A glutamate on a helix sat in the middle of the site, with hydrophobic and charged side chains around it. It belonged to the target, a phage integrase SAM-like domain-containing protein from Bacillales, and the binder was a nanobody. Every structure and every effect on binding was computed, and none was measured.

The target sequence was: MKMTHLWKLYEADKRILGFSPHTLKAYSLQFKVLVREIGNLNISEVTLDLLKEYLARQSERLKPNSMGHRIRFIRSLFRFAFEERHIANNPTTKLKEPKVAAPRLCMVKALSSGKCILQLNARSG

The nanobody started as: QVQLVESGGGLVQPGGSLRLSCAASGFKLRDAGNYWVRQAPGKGPEWLSHMYSGGGNTKYTDSVKGRFTISRDNAKNTLYLQMNSLKPDDTAVYYCVAERFSGGRIAYWGQGTQVTVSS

Co-folded model of the target and the binder:
């Protein structure tokens, strides 16, 4: 099942559950961004690490409140897919809410803007 | 041991083409975010292109969009940068970068390959 097919099932289910048109439109926009970034993959190919990668890229452009909305939507979408038995495992069960100021290496794109200096020590063990 | 090794750099005339390769060992490129970055003499690093681990849509900085193409061969565990319509301003050291999320967020860098565009 492709991501776009999952969205159609999700939207229909949430409309039946009485989600407002405003909420469904907001989710639709978030879904369009997700698919534009990671592609219209088979839903079984969407891993936790891929979702972390997507969210890391989004956090470069979004405020913390907007990041919380993205994480909540993704959890809701894949929880639906799991509960409806479209996927064997929910990739979002370990997707944590963002905490303030976890130290992270800066993205290379941020270096080109001059906002941070990337210092990397590559080790394999 | 994790390693990235770039190759395919060299001297080329303006308007020419080069293809850079980045061979990865110790991990799978398909399990990481993949980037090309360059650093020109006397300048800071410049992000060029990105490919998600899942092979989703690729992204390019404006200065290379339409001229450079990122691609990946998962069977050879190798990342590529096809560079067309090269300009003197493209002269730099080019780095392959892999970003992994499976134990924190860690980026690995290759040693770089020199590209010189000069008439």
């Amino acid at each position: 099942m492709k991501m776009t097919h999952l969205w159609k099932l999700y939207e229909a289910d949430k409309r039946i559950l009485g989600f407002s048109p405003h909420t469904l439109k907001a989710y639709s926009l978030q879904f369009k961004v997700l698919v534009r970034e990671i592609g219209n993959l088979n839903i079984s190919e969407v891993t936790l690490d891929l979702l972390k990668e997507y969210l890391a890229r989004q956090s470069e452009r979004l405020k913390p409140n907007s990041m919380g909305h993205r994480i909540r939507f993704i959890r809701s979408l894949f929880r639906f897919a799991f509960e409806e038995r479209h996927i064997a495992n929910n990739p979002t069960t370990k997707l944590k809410e963002p905490k303030v100021a976890a130290p992270r290496l800066c993205m290379v794109k941020a270096l080109s803007s001059g906002k941070c200096i990337l210092q990397l020590n590559a080790r394999s063990g | 041991q994790v390693q990235l090794v770039e190759s395919g750099g060299g001297l080329v005339q303006p308007g020419g083409s080069l293809r850079l390769s980045c061979a990865a060992s110790g991990f799978k490129l398909r399990d990481a975010g993949n980037y090309w970055v360059r650093q020109a003499p006397g300048k800071g690093p410049e992000w060029l292109s990105h490919m998600y681990s899942g092979g989703g849509n690729t992204k390019y900085t404006d200065s290379v969009k339409g001229r450079f193409t990122i691609s990946r061969d998962n069977a050879k565990n190798t990342l590529y940068l096809q560079m067309n319509s090269l300009k003197p301003d493209d002269t730099a050291v080019y780095y392959c970068v892999a970003e992994r999320f499976s134990g924190g967020r860690i980026a690995y860098w290759g040693q770089g390959t020199q590209v010189t565009v000069s008439s």

Numbering ran sequentially along each chain, without an antibody scheme, making that glutamate Glu53. From the binder's CDR2, Ser53 hydrogen-bonded to it, while Tyr52 lay against target Glu37, Ile38, Leu50, Glu53, Tyr54 and Arg57. From CDR3, Phe101 covered target Lys52, Glu53 and Ala56. All mutations were in the binder, and each mutant was compared with its parent, the best design up to that point.

The first mutant combined Ser53 to Lys, Phe101 to Ser and Gly104 to Tyr, and predicted binding was much weaker. It gave up both the hydroxyl and the ring that had met target Glu53. Either loss could have mattered, but no reliable pose emerged to show what took their place.

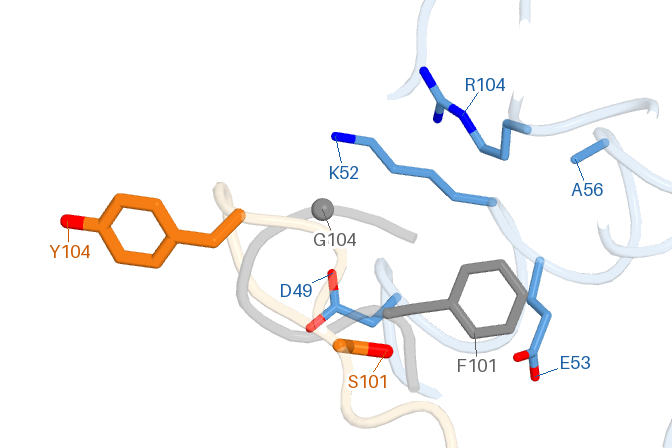
Phe101 to Ser and Gly104 to Tyr near target Lys52, Glu53, Ala56 and Arg104, with old side chains gray, new ones orange and target residues blue. In every panel, a dashed line is a polar contact in that particular model; the description keeps to bonds found in a majority of the models.

Ser102 to His, made alone, ranked worse. The serine had just grazed target Asp49. A ring may have been too bulky there, although the mutant's placement was too uncertain to tell.

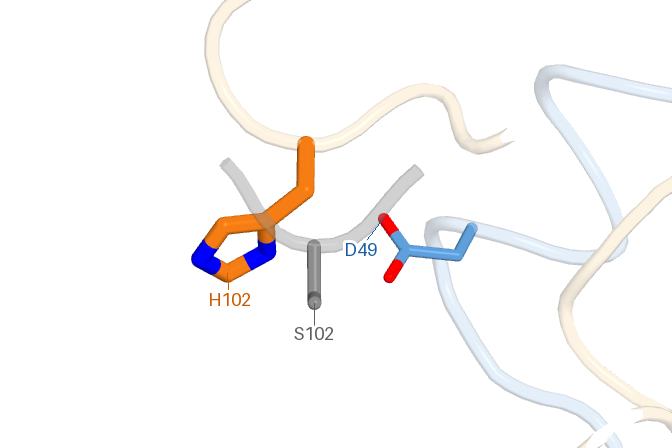
Ser102 to His beside target Asp49.

Gly104 to Ser with Ile106 to Pro was predicted to destabilize the complex greatly. Neither original residue had held a steady contact, and the mutant had no dependable pose, so contacts offered no explanation. Removing a glycine and adding a proline both restrict a backbone, which might have reshaped CDR3.

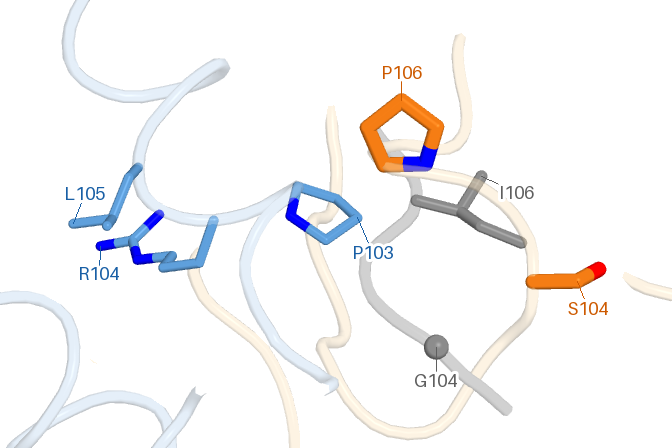
Gly104 to Ser and Ile106 to Pro near target Pro103, Arg104 and Leu105.

Gly33 to Arg with Tyr108 to Ile was expected to reduce affinity. The CDR1 glycine had brushed target Glu53, and the tyrosine had rested on target Arg123. Arginine can pair with glutamate, but it needs room, and no trustworthy structure showed such a pair.

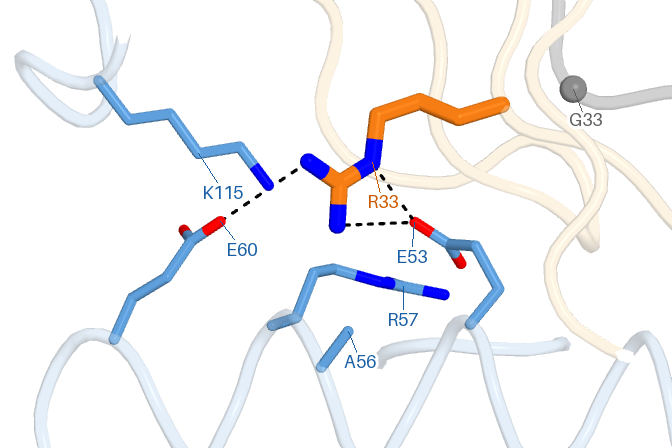
Gly33 to Arg near target Glu53, Ala56, Arg57 and Glu60.

Next came His50 to Phe, Phe101 to Val and Ile106 to Thr, which together ranked worse. His50 had leaned on target Arg57, while Ile106 had no steady partner. Valine probably covered less of the target helix than the ring of Phe101, but the pose was unresolved and the three effects could not be separated.

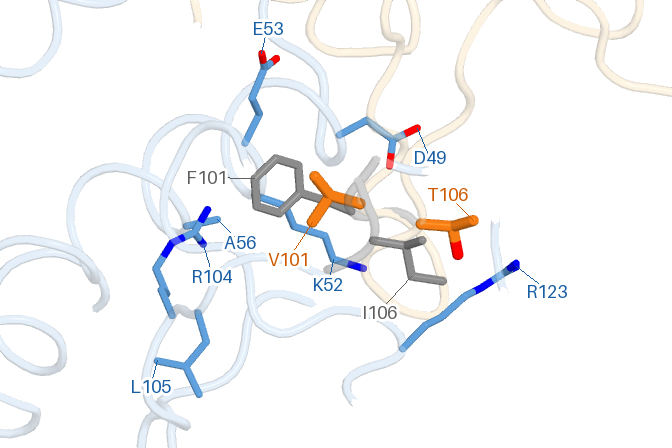
Phe101 to Val and Ile106 to Thr near target Lys52, Glu53, Ala56 and Arg104.

Arg105 to His with Tyr108 to Ser left predicted binding about the same. Their contacts with target Arg104 and Arg123 disappeared, and the histidine only skimmed target Asn121. As the binder shifted, its Tyr35 gained a hydrogen bond and its Glu99 a salt bridge, both to target Arg57. Gains may have offset losses, and the starting design remained the parent.

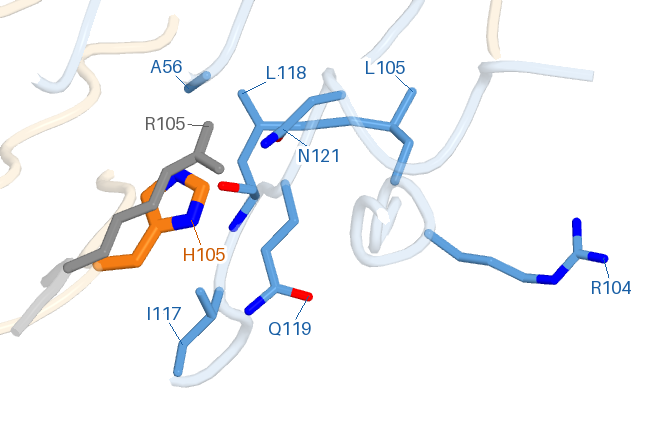
Arg105 to His near target Arg104, Leu105 and Asn121.

With Tyr52 to Phe, Glu99 to Ile and Ala107 to Glu, predicted binding was much stronger. Phe52 lost the hydrogen bond to target Glu37 but kept the ring's packing. Ile99, like the glutamate before it, had no steady target contact, and Glu107 only brushed target Cys116 and Leu118. The pose moved, bringing binder His50 against target Glu53 and binder Asn57 against target Ile38. Asn57 also now used its side chain, in place of its backbone, to bond to the backbone of target Glu37. That closer seating of CDR2 may explain the gain, though no single mutation could claim it. All three were carried forward.

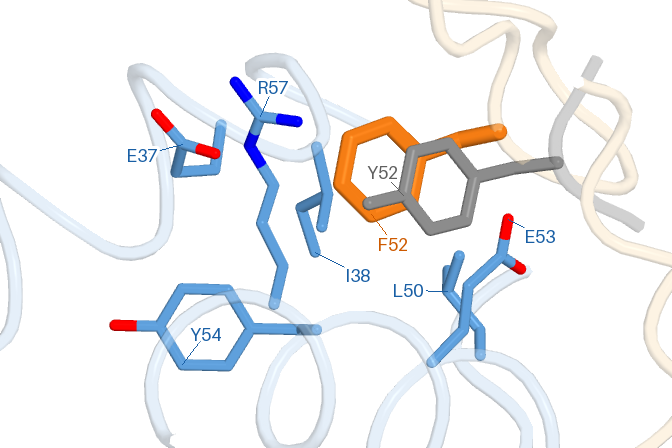
Tyr52 to Phe among target Glu37, Ile38, Leu50, Glu53, Tyr54 and Arg57.

On this new parent, Ala32 to Met with Phe101 to Lys was expected to hurt binding badly. Ala32 had lacked a steady contact, and the mutant could not be placed reliably. Swapping a flat ring for a positive charge beside target Lys52 was a plausible cause.

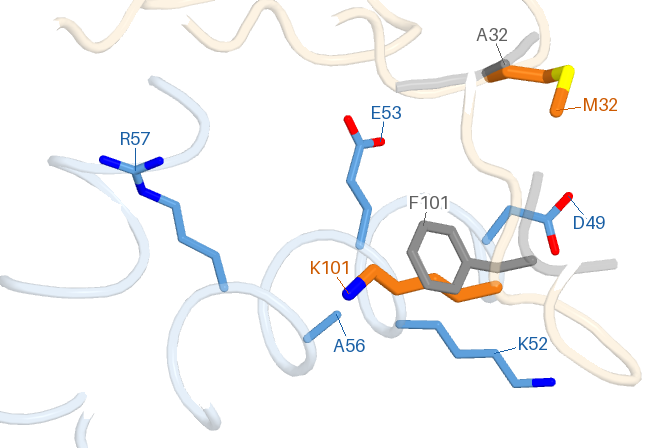
Phe101 to Lys and Ala32 to Met, laid onto the parent's pose, near target Lys52, Glu53 and Ala56.

Phe101 to Met with Ser102 to Arg ranked far worse. In the parent, Ser102 had hydrogen-bonded to target Asp49 through both backbone and side chain. No convincing pose remained, but two long, flexible side chains may have been poor substitutes for a rigid ring and a compact hydroxyl.

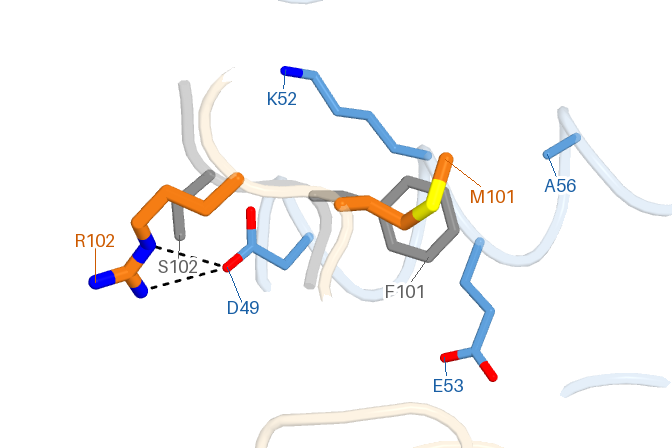
Phe101 to Met and Ser102 to Arg near target Asp49, Lys52, Glu53 and Ala56.

Ser53 to Gly with Phe101 to Thr was expected to reduce affinity sharply. Binder positions 53 and 50 lost their hydrogen bonds to target Glu53. Thr101 bonded to that glutamate instead and still met target Ala56, but no longer covered target Lys52. The shifted pose paired binder Arg30 with target Glu45, yet put binder Asp31 against the like charge of target Asp49. The new polar contacts apparently could not replace the original arrangement.

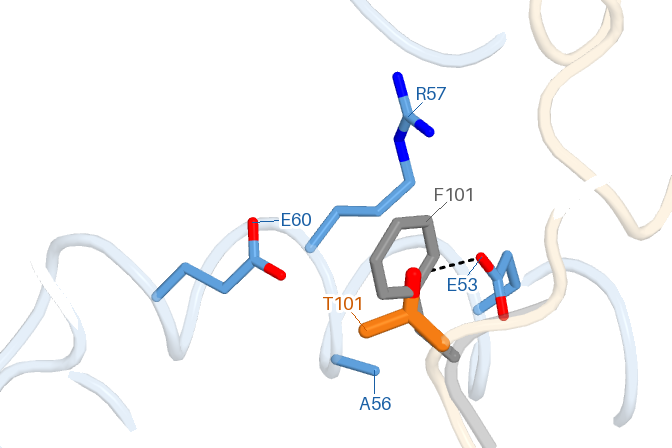
Phe101 to Thr, with the parent laid onto the new pose, near target Glu53, Ala56 and Arg57.

For Phe52 to Ile, Phe101 to Ser and Glu107 to Asp, predicted binding was far weaker. Both rings flanking target Glu53 were gone, and no clear binding mode was found. Their loss seemed a likelier cause than shortening the lightly engaged Glu107.

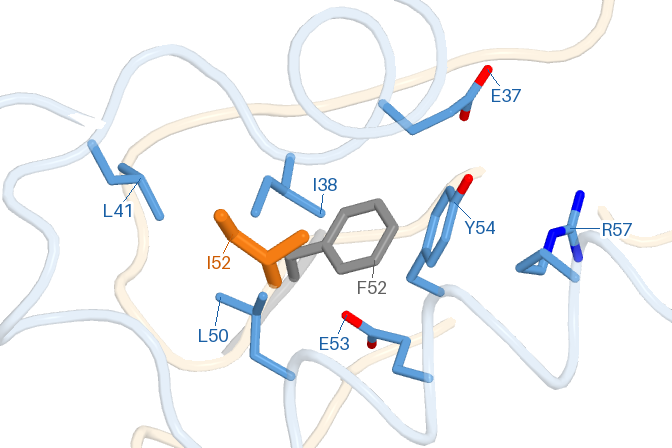
Phe52 to Ile among target Glu37, Ile38, Leu50 and Tyr54.

Phe52 to Tyr, on its own, ranked worse. The hydroxyl restored the hydrogen bond to target Glu37, but the ring stopped packing against that residue. With the shift, binder Asn57 lost its bond to the same glutamate's backbone, and binder Lys59 left target Arg57. In this parent, the added bond seemed to cost more nearby than it returned.

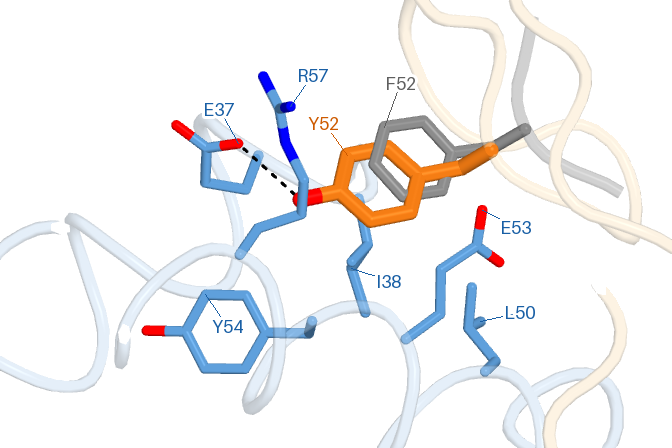
Phe52 to Tyr among target Glu37, Ile38, Tyr54 and Arg57.

Gly54 to Val was predicted to stabilize the complex. Where glycine had made no steady contact, valine reached from CDR2 to target Glu45 and Leu50. A small hydrophobic side chain probably covered exposed surface on the leucine, extending the patch beside binder Phe52. This mutant became the parent.

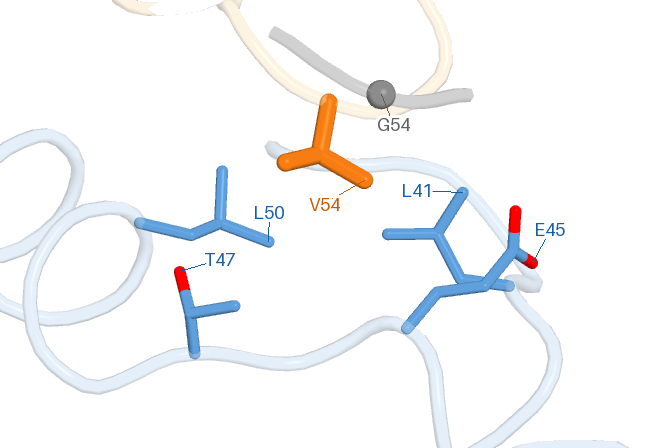
Gly54 to Val near target Leu41, Glu45, Thr47 and Leu50.

Ser53 to Asn was expected to hurt binding. Asparagine kept the hydrogen bonds to target Glu53 and added contact with target Leu50. However, the pose shifted, binder Val54 came off that leucine, and binder Ser102 traded its side-chain bond to target Asp49 for a backbone one. The larger residue may have unseated its neighbour.

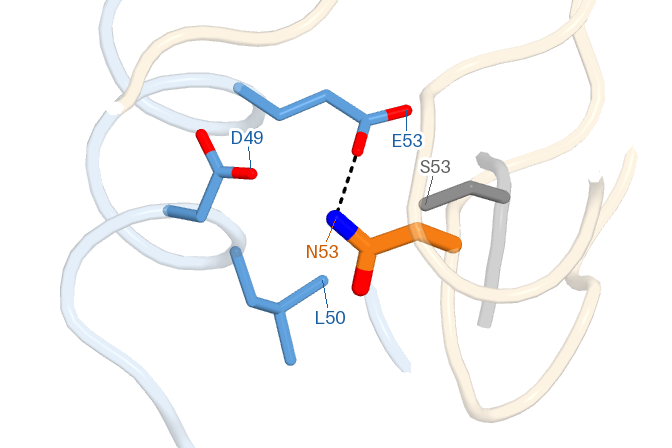
Ser53 to Asn beside target Asp49, Leu50 and Glu53.

Together, Asn57 to Trp, Gly103 to Tyr and Arg105 to Met ranked far worse. Asn57 had bonded to the target backbone at Arg36 and Glu37, whereas the other two had only grazed target Lys52 and Ala56. Tryptophan was unlikely to reproduce the small amide's bonds, though without a credible pose the cause stayed open.

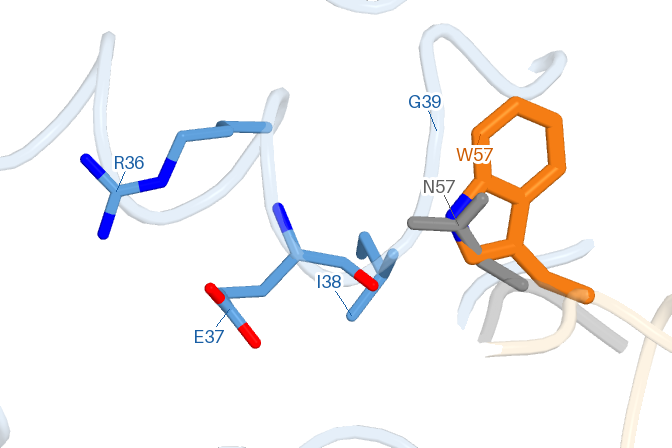
Asn57 to Trp near target Arg36, Glu37, Ile38 and Gly39.

Phe52 to Tyr with Ile106 to Thr was expected to enhance affinity. Tyr52 hydrogen-bonded to target Glu37 while still lying against it, gaining target Leu50 and leaving target Arg57. Thr106 gave up the isoleucine's contact with target Ile117, and binder Ser102 lost a bond to target Asp49 as the pose moved. These contacts did not clearly explain the gain. Since tyrosine alone had ranked worse earlier, Thr106 or the presence of Val54 may have made the difference. Both mutations were kept.

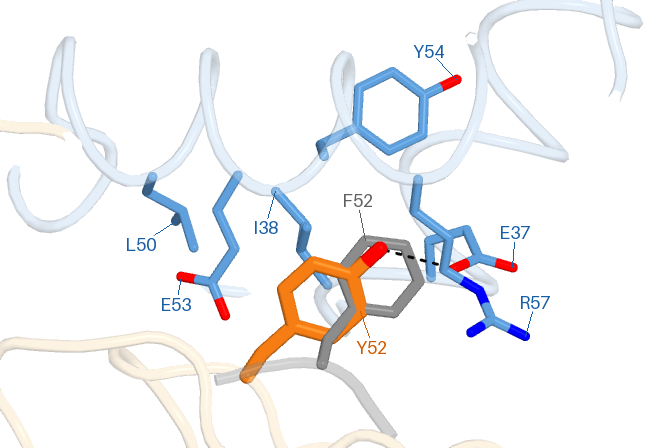
Phe52 to Tyr among target Glu37, Ile38, Leu50 and Tyr54.

After Tyr52 to Arg, predicted binding was much weaker. The mutant had no well-defined pose. Despite the nearby glutamates, a flexible, charged chain probably could not replace a ring against target Ile38, Leu50 and Tyr54.

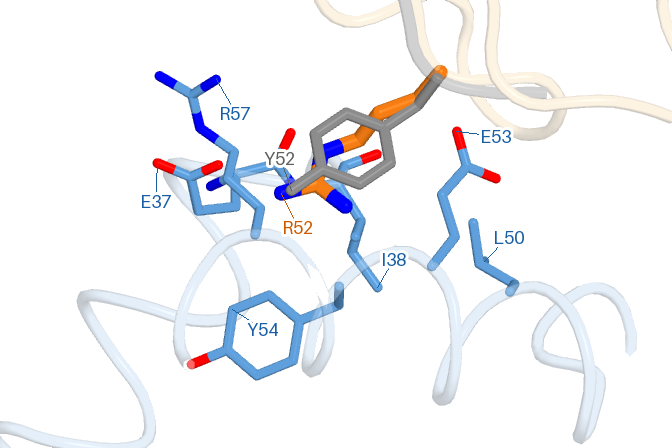
Tyr52 to Arg, laid onto the parent's pose, among target Glu37, Ile38, Leu50 and Tyr54.

Phe101 to His ranked about level with the parent. Histidine stayed against target Lys52 and Glu53, but lost contact with target Asp49 and Ala56 and the backbone bond to Lys52. In the adjusted pose, binder Arg30 paired with target Glu45, Tyr52 regained target Arg57, and Ser102 bonded to target Asp49. A smaller ring seemed tolerable with that compensation, and the parent was retained.

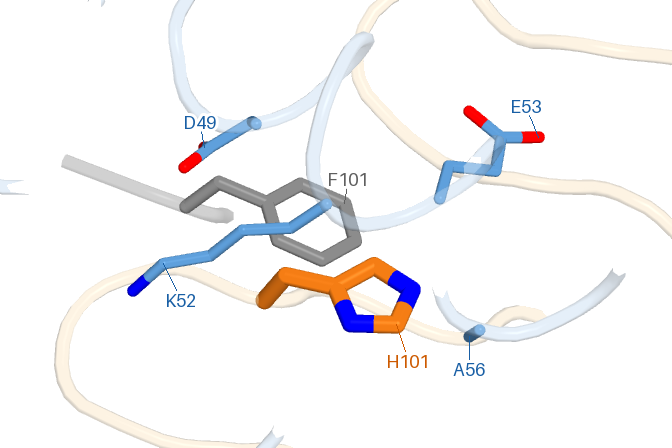
Phe101 to His near target Asp49, Lys52, Glu53 and Ala56.

The best design overall therefore carried Gly54 to Val, Glu99 to Ile, Ile106 to Thr and Ala107 to Glu, with position 52 back at tyrosine. It ranked far better than the start, and its interface was predicted with confidence.

Its sequence was: QVQLVESGGGLVQPGGSLRLSCAASGFKLRDAGNYWVRQAPGKGPEWLSHMYSVGGNTKYTDSVKGRFTISRDNAKNTLYLQMNSLKPDDTAVYYCVAIRFSGGRTEYWGQGTQVTVSS

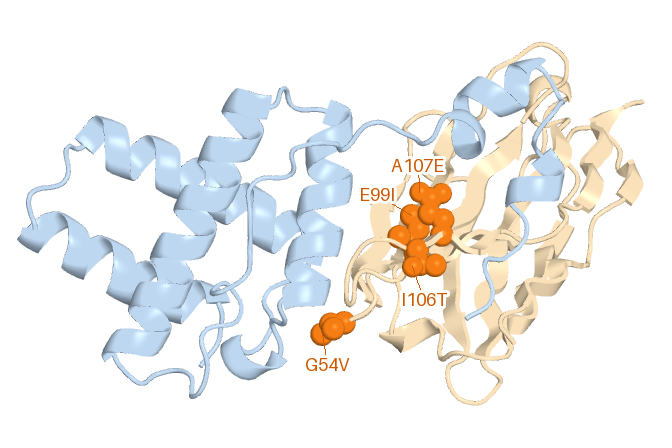
The whole final complex, with the target pale blue, the binder pale orange and side chains that differ from the start as orange spheres.

So what did this target want from a binder? The predictions favored an interface carried by CDR2, with an aromatic ring at binder position 52 against target Ile38, Leu50 and Tyr54. Whether Phe or Tyr ranked higher depended on the accompanying mutations. They favored small, polar Ser53 bonding to target Glu53 alongside binder His50, and a compact hydrophobic residue at position 54 over target Leu50. The best design also kept the amide of Asn57 on the target backbone at Arg36 and Glu37. In CDR3, the predictions favored a flat ring, Phe or His, at position 101 against target Lys52 and Glu53, and a small serine at 102 near target Asp49.

The changes to avoid, by these predictions, were arginine at binder position 52 and extra bulk at 53 or 102. Non-aromatic residues at 101, tryptophan at 57 and proline at 106 also looked unfavorable, although each was seen only in company with other mutations.